Binder mutants against a DUF4424 domain-containing protein from Ignavibacteria

The most distinctive feature of this site is a phenylalanine standing exposed on a β-strand, with a second phenylalanine two places further along the same strand. Most protein surfaces hide such rings; here they offer a greasy patch, bordered by lysines, arginines and aspartates. The binder, a 63-residue minibinder, lays two helices across it. The structures and the effects described here all come from computation, not measurement, and experiments could disagree with them.

Target sequence: MKGLLNIIFLFQIALSNNTILPQPLLFSKEAIEIKIYDGYTIVNGDYTFKNKNKNELTRALFYPFPVNLSSSYPDSIFVFEQDIKAMPFTRSSTGIHFSIKVLPDSETTIKVSYRQKLTSEEMKYILTSTQSWKQPLEKAEYKILLTKKFELTNLSLKPDKKDSNSTYNIYYITKENFMPETDLIVKWARRGK

Starting design, the first parent: NKEKEKELYKLFEELAEEINEKYIEEHKDEKGEEYDKNFKEFSDIVFDILREIYFEVLDEIRA

Backbone model:
């Protein structure tokens, strides 16, 4: 009987202490630029992570690429911390792996940039990987630059603003408190066809 | 040639880091939101220019 009461008491202590568990690293913001050319796309992403803990956090990240029959594995990939330091990464068949450190009570921004060859008039940017973070993005910005030889035929997220210059038609998407449920899909056709 | 591609990639990384570090040194007495905005604009332009050169040379190496 005494042994059972001690077990129940220790279980009660463990339950009462669960509210002091450290907070996870937060994926708080992304700003993505997608340039679409004839036969390839260039993606440039800035990703902000917050550490609300009193201790430094290190986290291994997987960055997925949308590799399929019409979209090749990227033929160039750059990863920079805070726009200054190139970061080491390793390749897999579907993406890259790298680690980030975030100082206590601070944030860091990582740049990932890649070029992807395309054999169809469609591209994807993977958004649904955000779901693994369990928290919505505080802010997300998407800027799609489509060369003027093309006309947009489908965009899976509704643009807030449109613009143009001599080279591009430009589509802007801004989201707050955003949990993506689908990936970003862009489809186009050659103008005058 | 994979060896030439690795050299080009390393050169891109080294140039990007060196140019951005030089900006930081030249503006070492500046701080705040205005500085952060100006550095971001500068570093994005540098990255875009170097990336265009990188792709042109890469495509020639692979041709």
């Amino acid at each position: 009987m005494k042994g059972l009461l001690n077990i129940i008491f220790l279980f009660q202590i463990a339950l009462s202490n669960n509210t002091i568990l450290p907070q996870p690293l937060l994926f708080s913001k992304e700003a993505i630029e997608i340039k679409i050319y004839d036969g390839y796309t260039i993606v440039n992403g800035d990703y902000t992570f917050k550490n609300k803990n009193k201790n430094e956090l290190t986290r291994a990240l997987f960055y997925p690429f949308p590799v399929n029959l019409s979209s090749s594995y990227p033929d160039s990939i750059f990863v920079f911390e805070q726009d200054i330091k190139a970061m080491p990464f390793t390749r897999s068949s579907t993406g890259i792996h790298f680690s980030i450190k975030v100082l206590p009570d601070s944030e860091t921004t990582i740049k990932v940039s890649y070029r992807q060859k395309l054999t169809s008039e469609e591209m994807k940017y993977i958004l649904t990987s955000t779901q693994s973070w369990k928290q919505p993005l505080e802010k997300a910005e998407y800027k799609i630059l489509l060369t003027k030889k093309f006309e947009l035929t489908n965009l899976s997220l509704k643009p807030d603003k449109k613009d143009s210059n001599s080279t591009y038609n430009i589509y802007y998407i801004t989201k707050e408190n955003f949990m993506p449920e689908t990936d970003l899909i862009v489809k186009w056709a050659r103008r005058g066809k | 040639n994979k060896e030439k591609e690795k050299e080009l990639y390393k050169l891109f990384e080294e140039l990007a880091e060196e140019i951005n570090e030089k900006y930081i040194e030249e503006h070492k007495d500046e701080k705040g939101e205005e500085y952060d905005k100006n550095f971001k604009e500068f570093s994005d332009i540098v990255f875009d220019i170097l990336r265009e050169i990188y792709f042109e040379v890469l495509d020639e190496i692979r041709a």

The two rings are target Phe78 and Phe80. In the starting model, helix 1 of the binder covered them with Tyr9, Phe12 and Ala16, while Asn20 and Ile24 reached the loop around target Asp83 and Ile84. Helix 2 added Phe47 and Tyr54 over the rings, and charged residues facing target Asp46, Asp75, Asp83, Lys111 and Arg115.

The first mutant carried Glu17Arg and Asn20Thr, both on helix 1, and with them the binder's hold on the target was predicted to loosen. In the parent, Glu17 lay against target Lys85 and hydrogen-bonded to the backbone of Ala86, while Asn20 hydrogen-bonded to the backbone of Asp83. Arg17 and Thr20 made only slight contact near Ile84. Lost hydrogen bonding may explain the drop, but the pair cannot be separated. The parent stayed.

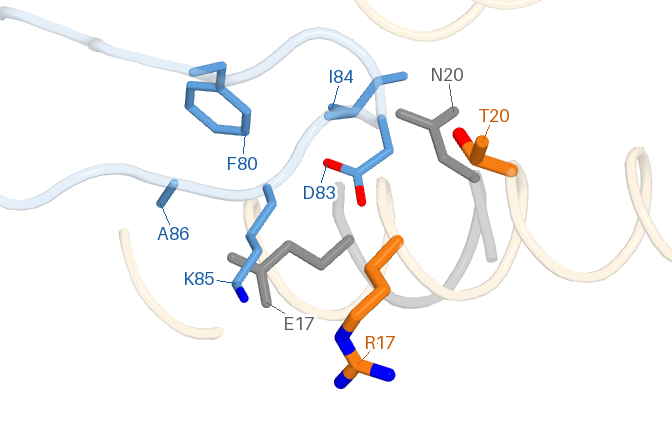
Glu17Arg and Asn20Thr in close-up, old side chains gray, new ones orange, with target residues Phe80, Asp83, Ile84, Lys85 and Ala86 in blue. Throughout, dashed lines are the polar contacts of just the one model drawn; the discussion ignores those that don't recur across predictions.

Carrying Phe12His on helix 1 and Tyr54Ala on helix 2, the next mutant was expected to attach far less firmly. Phe12 had covered target Phe78 and Phe80, and Tyr54 had rested on Ser76 and Phe78. The model found no binding position it could trust for the mutant, so its contacts cannot be read. Losing two aromatic side chains from a greasy patch is a likely reason, though not one that can be divided between them. The parent stayed.

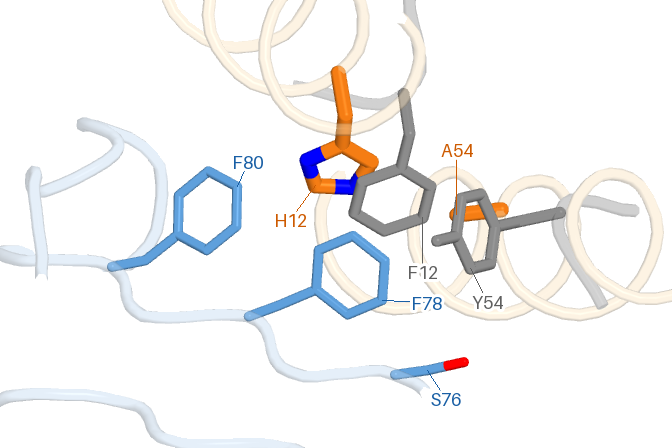
Phe12His and Tyr54Ala in close-up, with target residues Ser76, Phe78 and Phe80.

The mutant Glu21Leu, a single change on helix 1, was annotated as affinity-enhancing by the model. Glu21 had only grazed target Ile84; Leu21 settled against it. An oily side chain probably suits this isoleucine better than a charged one. Nearby, Glu17 gave up Lys85 and the Ala86 backbone for Ile84, and Phe47 swapped Ser113 for Asp83. This mutant became the new parent.

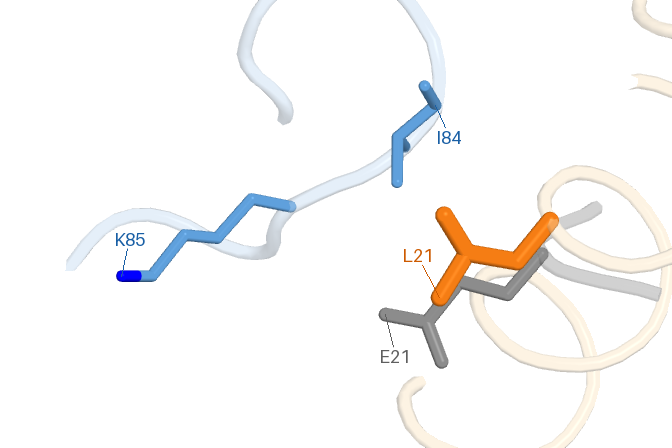
Glu21Leu in close-up, with target residues Ile84 and Lys85.

With Tyr9His and Glu13Val, both on helix 1, the hold on the target was predicted to loosen. His9 kept the parent's hydrogen bond to the backbone of Ile77 and its contact with Phe78, but lost the packing on Ile77. At position 13, glutamate had touched Phe80 and Ala86; valine touched Phe78 and Ala86. Much of the contact survived, so the contacts do not clearly explain the decline. The parent stayed.

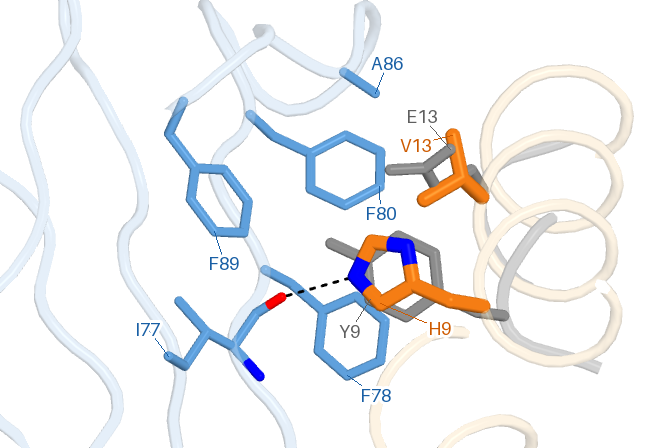
Tyr9His and Glu13Val in close-up, with target residues Ile77, Phe78, Phe80, Ala86 and Phe89.

Carrying Glu13Val again, now with Phe47Ser on helix 2, the binder was predicted to attach far less firmly. In the parent, Phe47 lay across target Phe80, Asp83 and Lys111, and Glu13 touched Phe80 and Ala86. No dependable bound arrangement emerged for the mutant. Serine is too small and polar to replace a phenylalanine here, which makes Phe47Ser the likelier culprit, but it was not tested alone. The parent stayed.

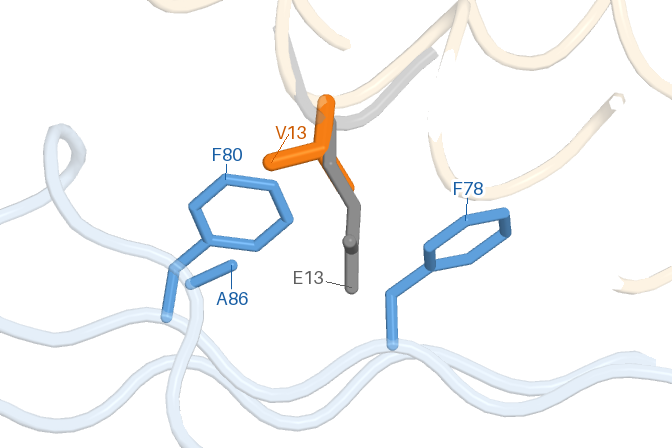
Glu13Val in close-up, laid onto the earlier design's pose, with target residues Phe78, Phe80 and Ala86.

The mutant Glu13Met and Arg51Ser was annotated as affinity-lowering in the prediction. Met13 kept Phe80 and Ala86 and added Phe78. On helix 2, Arg51 had hydrogen-bonded to and rested on target Asn44, whereas Ser51 had no steady partner. The short serine probably cannot reach that far, which could account for the loss, although the two changes came together. The parent stayed.

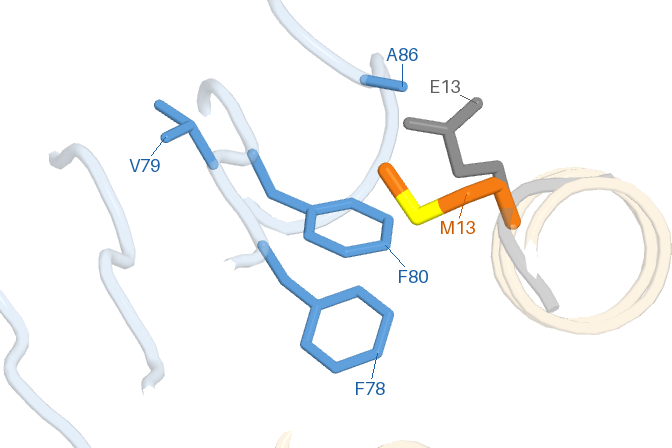
Glu13Met in close-up, with target residues Phe78, Val79, Phe80 and Ala86.

With Glu13Ile alone, the predicted hold on the target was essentially unchanged. Ile13 kept the parent's contacts with Phe80 and Ala86 and added Phe78. Around it, Glu17 regained its hydrogen bond to the backbone of Ala86 but left Ile84, and Tyr9 moved off Ile77. These gains and losses may roughly cancel. The parent stayed.

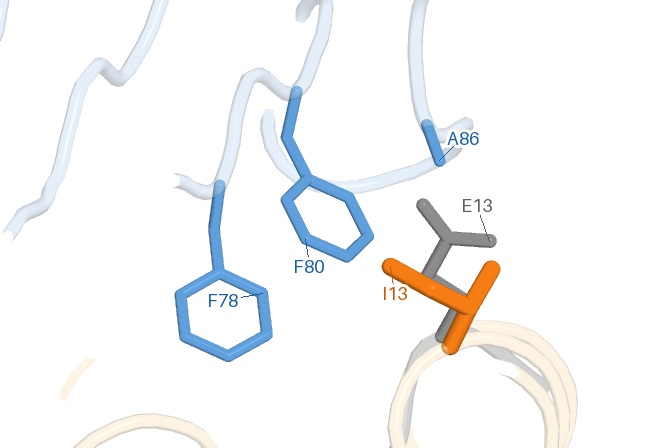
Glu13Ile in close-up, with target residues Phe78, Phe80 and Ala86.

Carrying Asn20Tyr on helix 1, the binder was expected to attach far less firmly. Asn20 had hydrogen-bonded to the backbone of target Asp83, in the loop. The model could not place the tyrosine mutant with any assurance. A large ring probably does not fit where a compact amide did, and as the only change it carries the whole predicted loss. The parent stayed.

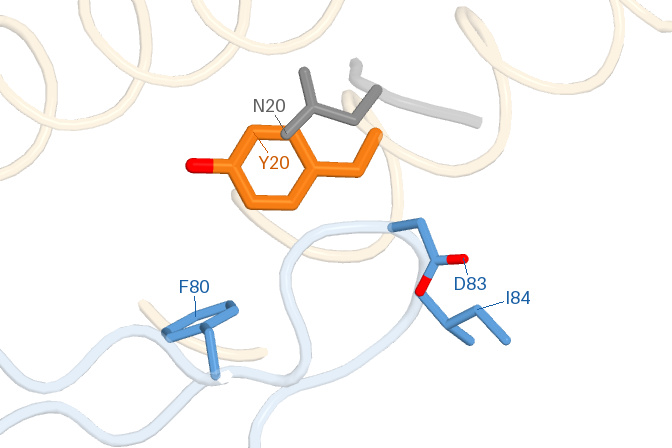
Asn20Tyr in close-up, with target residues Phe80, Asp83 and Ile84.

The mutant Asp59Ser, near the end of helix 2, was annotated as strongly affinity-lowering by the model. Asp59 had formed a salt bridge with target Arg115. Serine has no charge to offer that arginine, the probable reason for the loss, and the mutant's bound position was too uncertain to interpret. The parent stayed.

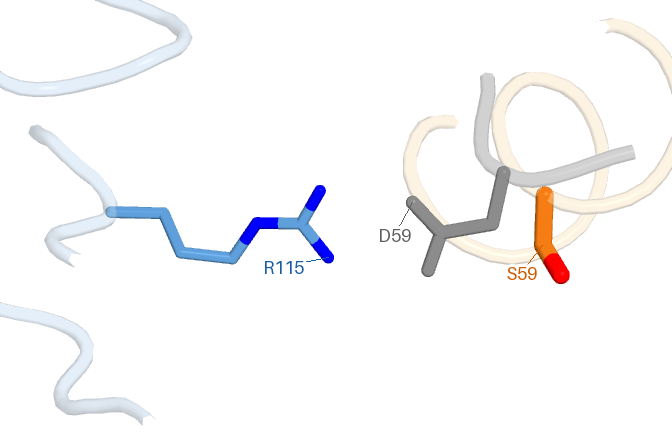
Asp59Ser in close-up, laid onto the earlier design's pose, with target residue Arg115.

With Glu13Ile and Ser43Ala together, the hold on the target was predicted to tighten. Ile13 kept Phe80 and Ala86. On helix 2, Ser43 had hydrogen-bonded to target Asp83; Ala43 gave that up but still touched the residue. Glu13Ile alone had made no difference in this same parent, so the gain points to Ala43 or to the combination. The contacts do not show why losing a hydrogen bond should help. This mutant became the new parent.

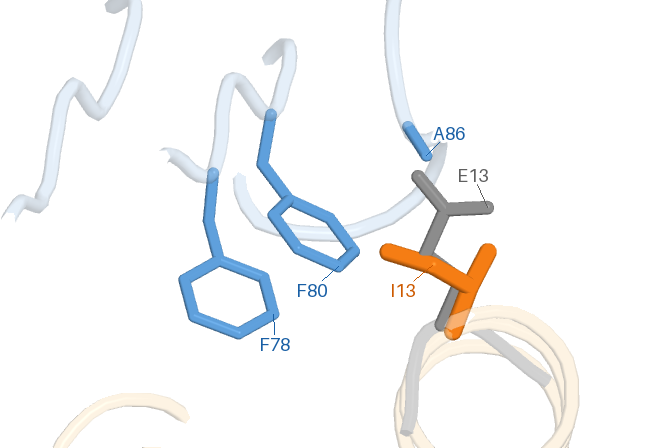
Glu13Ile in close-up, with target residues Phe78, Phe80 and Ala86.

Carrying Phe12Met and Glu17Lys, both on helix 1, the binder was predicted to attach more firmly. Met12 kept Phe78 but let go of Phe80. Lys17 left Lys85 and the backbone of Ala86 and lay against Ile84 instead. Phe39 also lost Ile84, and Tyr54 lost Ser76. On paper this is less contact, so the improvement is unexplained, and neither change can claim it. This mutant became the new parent.

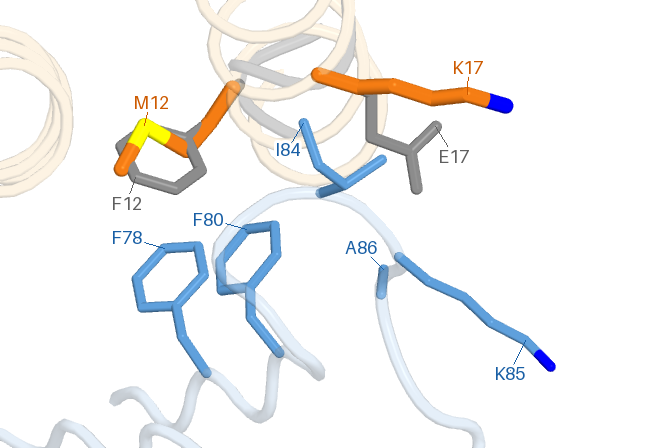
Glu17Lys and Phe12Met in close-up, with target residues Phe78, Phe80, Ile84, Lys85 and Ala86.

The mutant Arg51Gln and Phe55Leu, both on helix 2, was annotated as affinity-enhancing in the prediction. Arg51 had rested on Ile42 and hydrogen-bonded to Ser113, but lay close to the like-charged Lys35. Gln51 hydrogen-bonded to both Asn44 and Ser113. Leu55 kept Ile42 and Arg115 while dropping Ser76. Removing the charge clash at position 51 may have helped, though the changes were not separated. This mutant became the new parent.

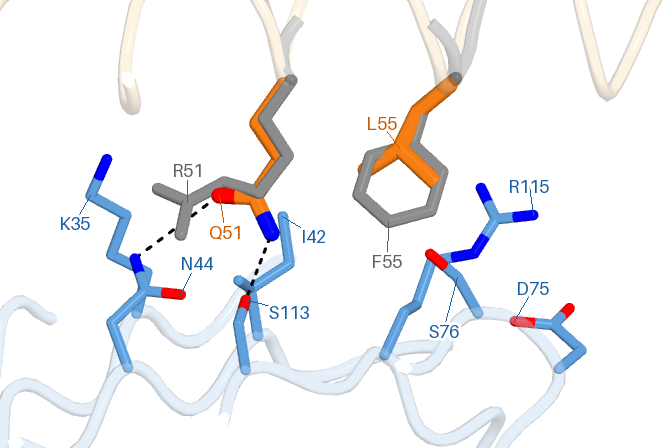
Arg51Gln and Phe55Leu in close-up, with target residues Lys35, Ile42, Asn44, Asp75, Ser76, Ser113 and Arg115.

With Lys17Glu and Leu21Gln on helix 1, the predicted hold on the target was about unchanged. Lys17 had only skimmed Ile84; Glu17 took up Lys85 and the backbone of Ala86. Leu21 had covered Ile84, and Gln21 instead hydrogen-bonded to its backbone. The new polar contacts may have made up for the lost greasy one. The parent stayed.

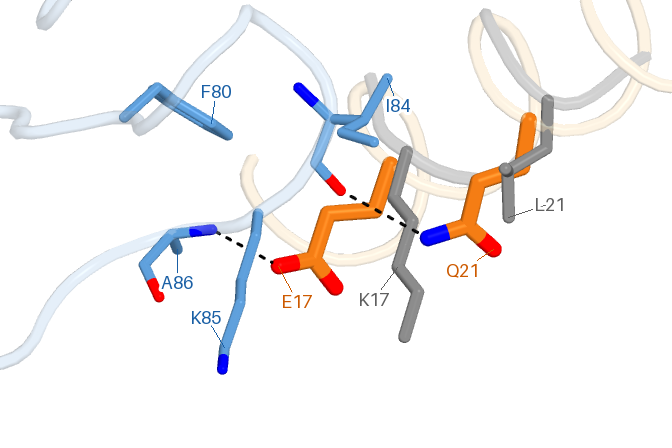
Lys17Glu and Leu21Gln in close-up, with target residues Phe80, Ile84, Lys85 and Ala86.

Carrying Tyr54Arg on helix 2, the binder was expected to attach far less firmly. Tyr54 had lain on target Phe78. Arginine brings charge and no aromatic ring to that greasy surface, a plausible cause, and the model offered no trustworthy bound position. The parent stayed.

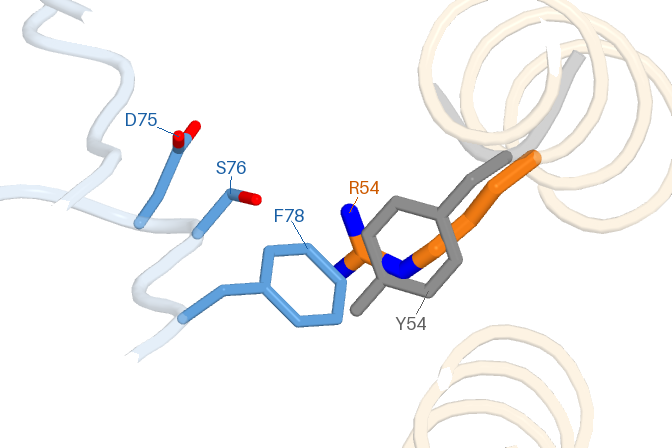
Tyr54Arg in close-up, laid onto the earlier design's pose, with target residues Asp75, Ser76 and Phe78.

The mutant Phe39Tyr, at the loop-facing side of helix 2, was annotated as affinity-preserving by the model. Phe39 had touched Asp83; Tyr39 hydrogen-bonded to the backbone of Gln82 instead. Phe47 lost Phe78, while Lys17 gained Ile84, so the exchange may be roughly even. The parent stayed.

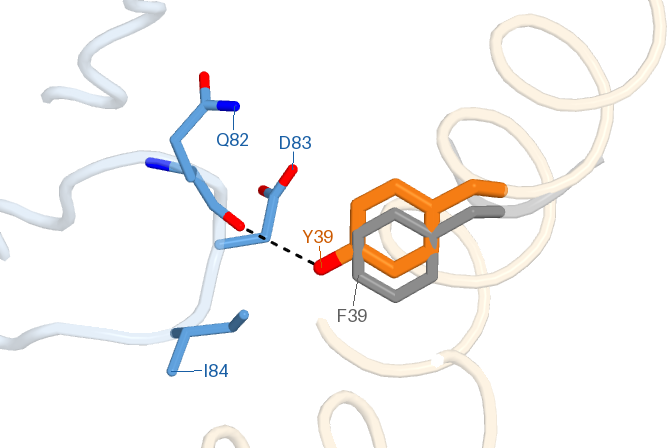
Phe39Tyr in close-up, with target residues Gln82, Asp83 and Ile84.

With Tyr9Arg and Ala16Val on helix 1, the hold on the target was predicted to stay about the same. Arg9 kept both the hydrogen bond to the backbone of Ile77 and the contact with Phe78, and Val16 still covered Phe80. Those preserved contacts fit the result. The parent stayed.

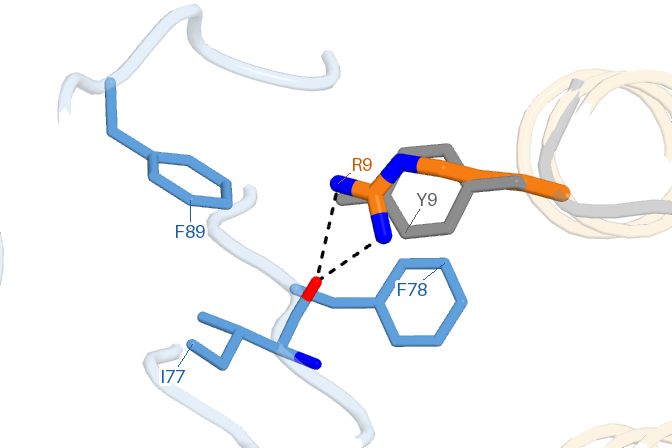
Tyr9Arg in close-up, with target residues Ile77, Phe78 and Phe89.

The best design overall was therefore the parent that arose with Arg51Gln and Phe55Leu. It differs from the start by Phe12Met, Glu13Ile, Glu17Lys, Glu21Leu, Ser43Ala, Arg51Gln and Phe55Leu, and is predicted to bind far more strongly.

Best design: NKEKEKELYKLMIELAKEINLKYIEEHKDEKGEEYDKNFKEFADIVFDILQEIYLEVLDEIRA

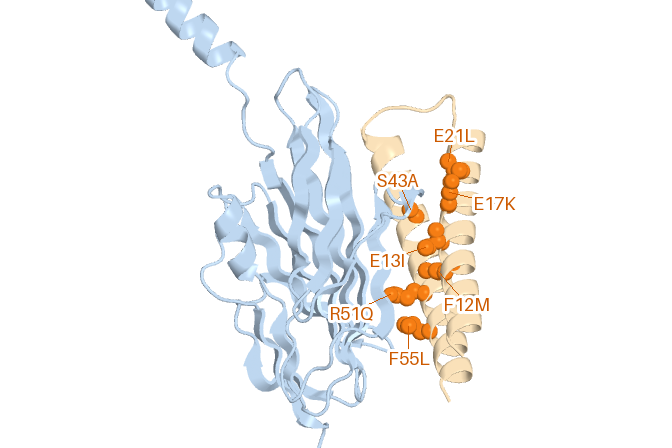
The whole complex, target pale blue and binder pale orange, with the side chains that differ from the start as orange spheres.

What this target wants, as far as the predictions go, is a greasy centre with well-matched polar edges. Over Phe78 and Phe80 they favor Tyr54 and probably Phe47; arginine at 54 was costly alone, and serine at 47 was part of a failed pair. Position 12 accepted methionine in a winning pair, while histidine appeared in a failed one. Isoleucine at 13 was neutral alone, and arginine at 9 was tolerated alongside Val16.

Near Ile84, the predictions favor leucine over glutamate at 21, though glutamine held up when paired with Glu17. Asn20 is best kept for the Asp83 backbone, and a bulky tyrosine there is to be avoided. Position 17 gave no simple rule: arginine sat in a losing pair, lysine in a winning one. Position 39 took either phenylalanine or tyrosine, and alanine at 43 looks favorable, at least beside Ile13.

At the far edge, Asp59 should keep its negative charge for Arg115. Position 51 seems to want a neutral side chain long enough to hydrogen-bond with Asn44 and Ser113: glutamine came with a gain, serine with a loss, each alongside another change. Leucine at 55 was accepted in that same winning pair. The things to avoid are charge or small polar groups over the phenylalanines, bulk at 20, and the loss of the charge at 59.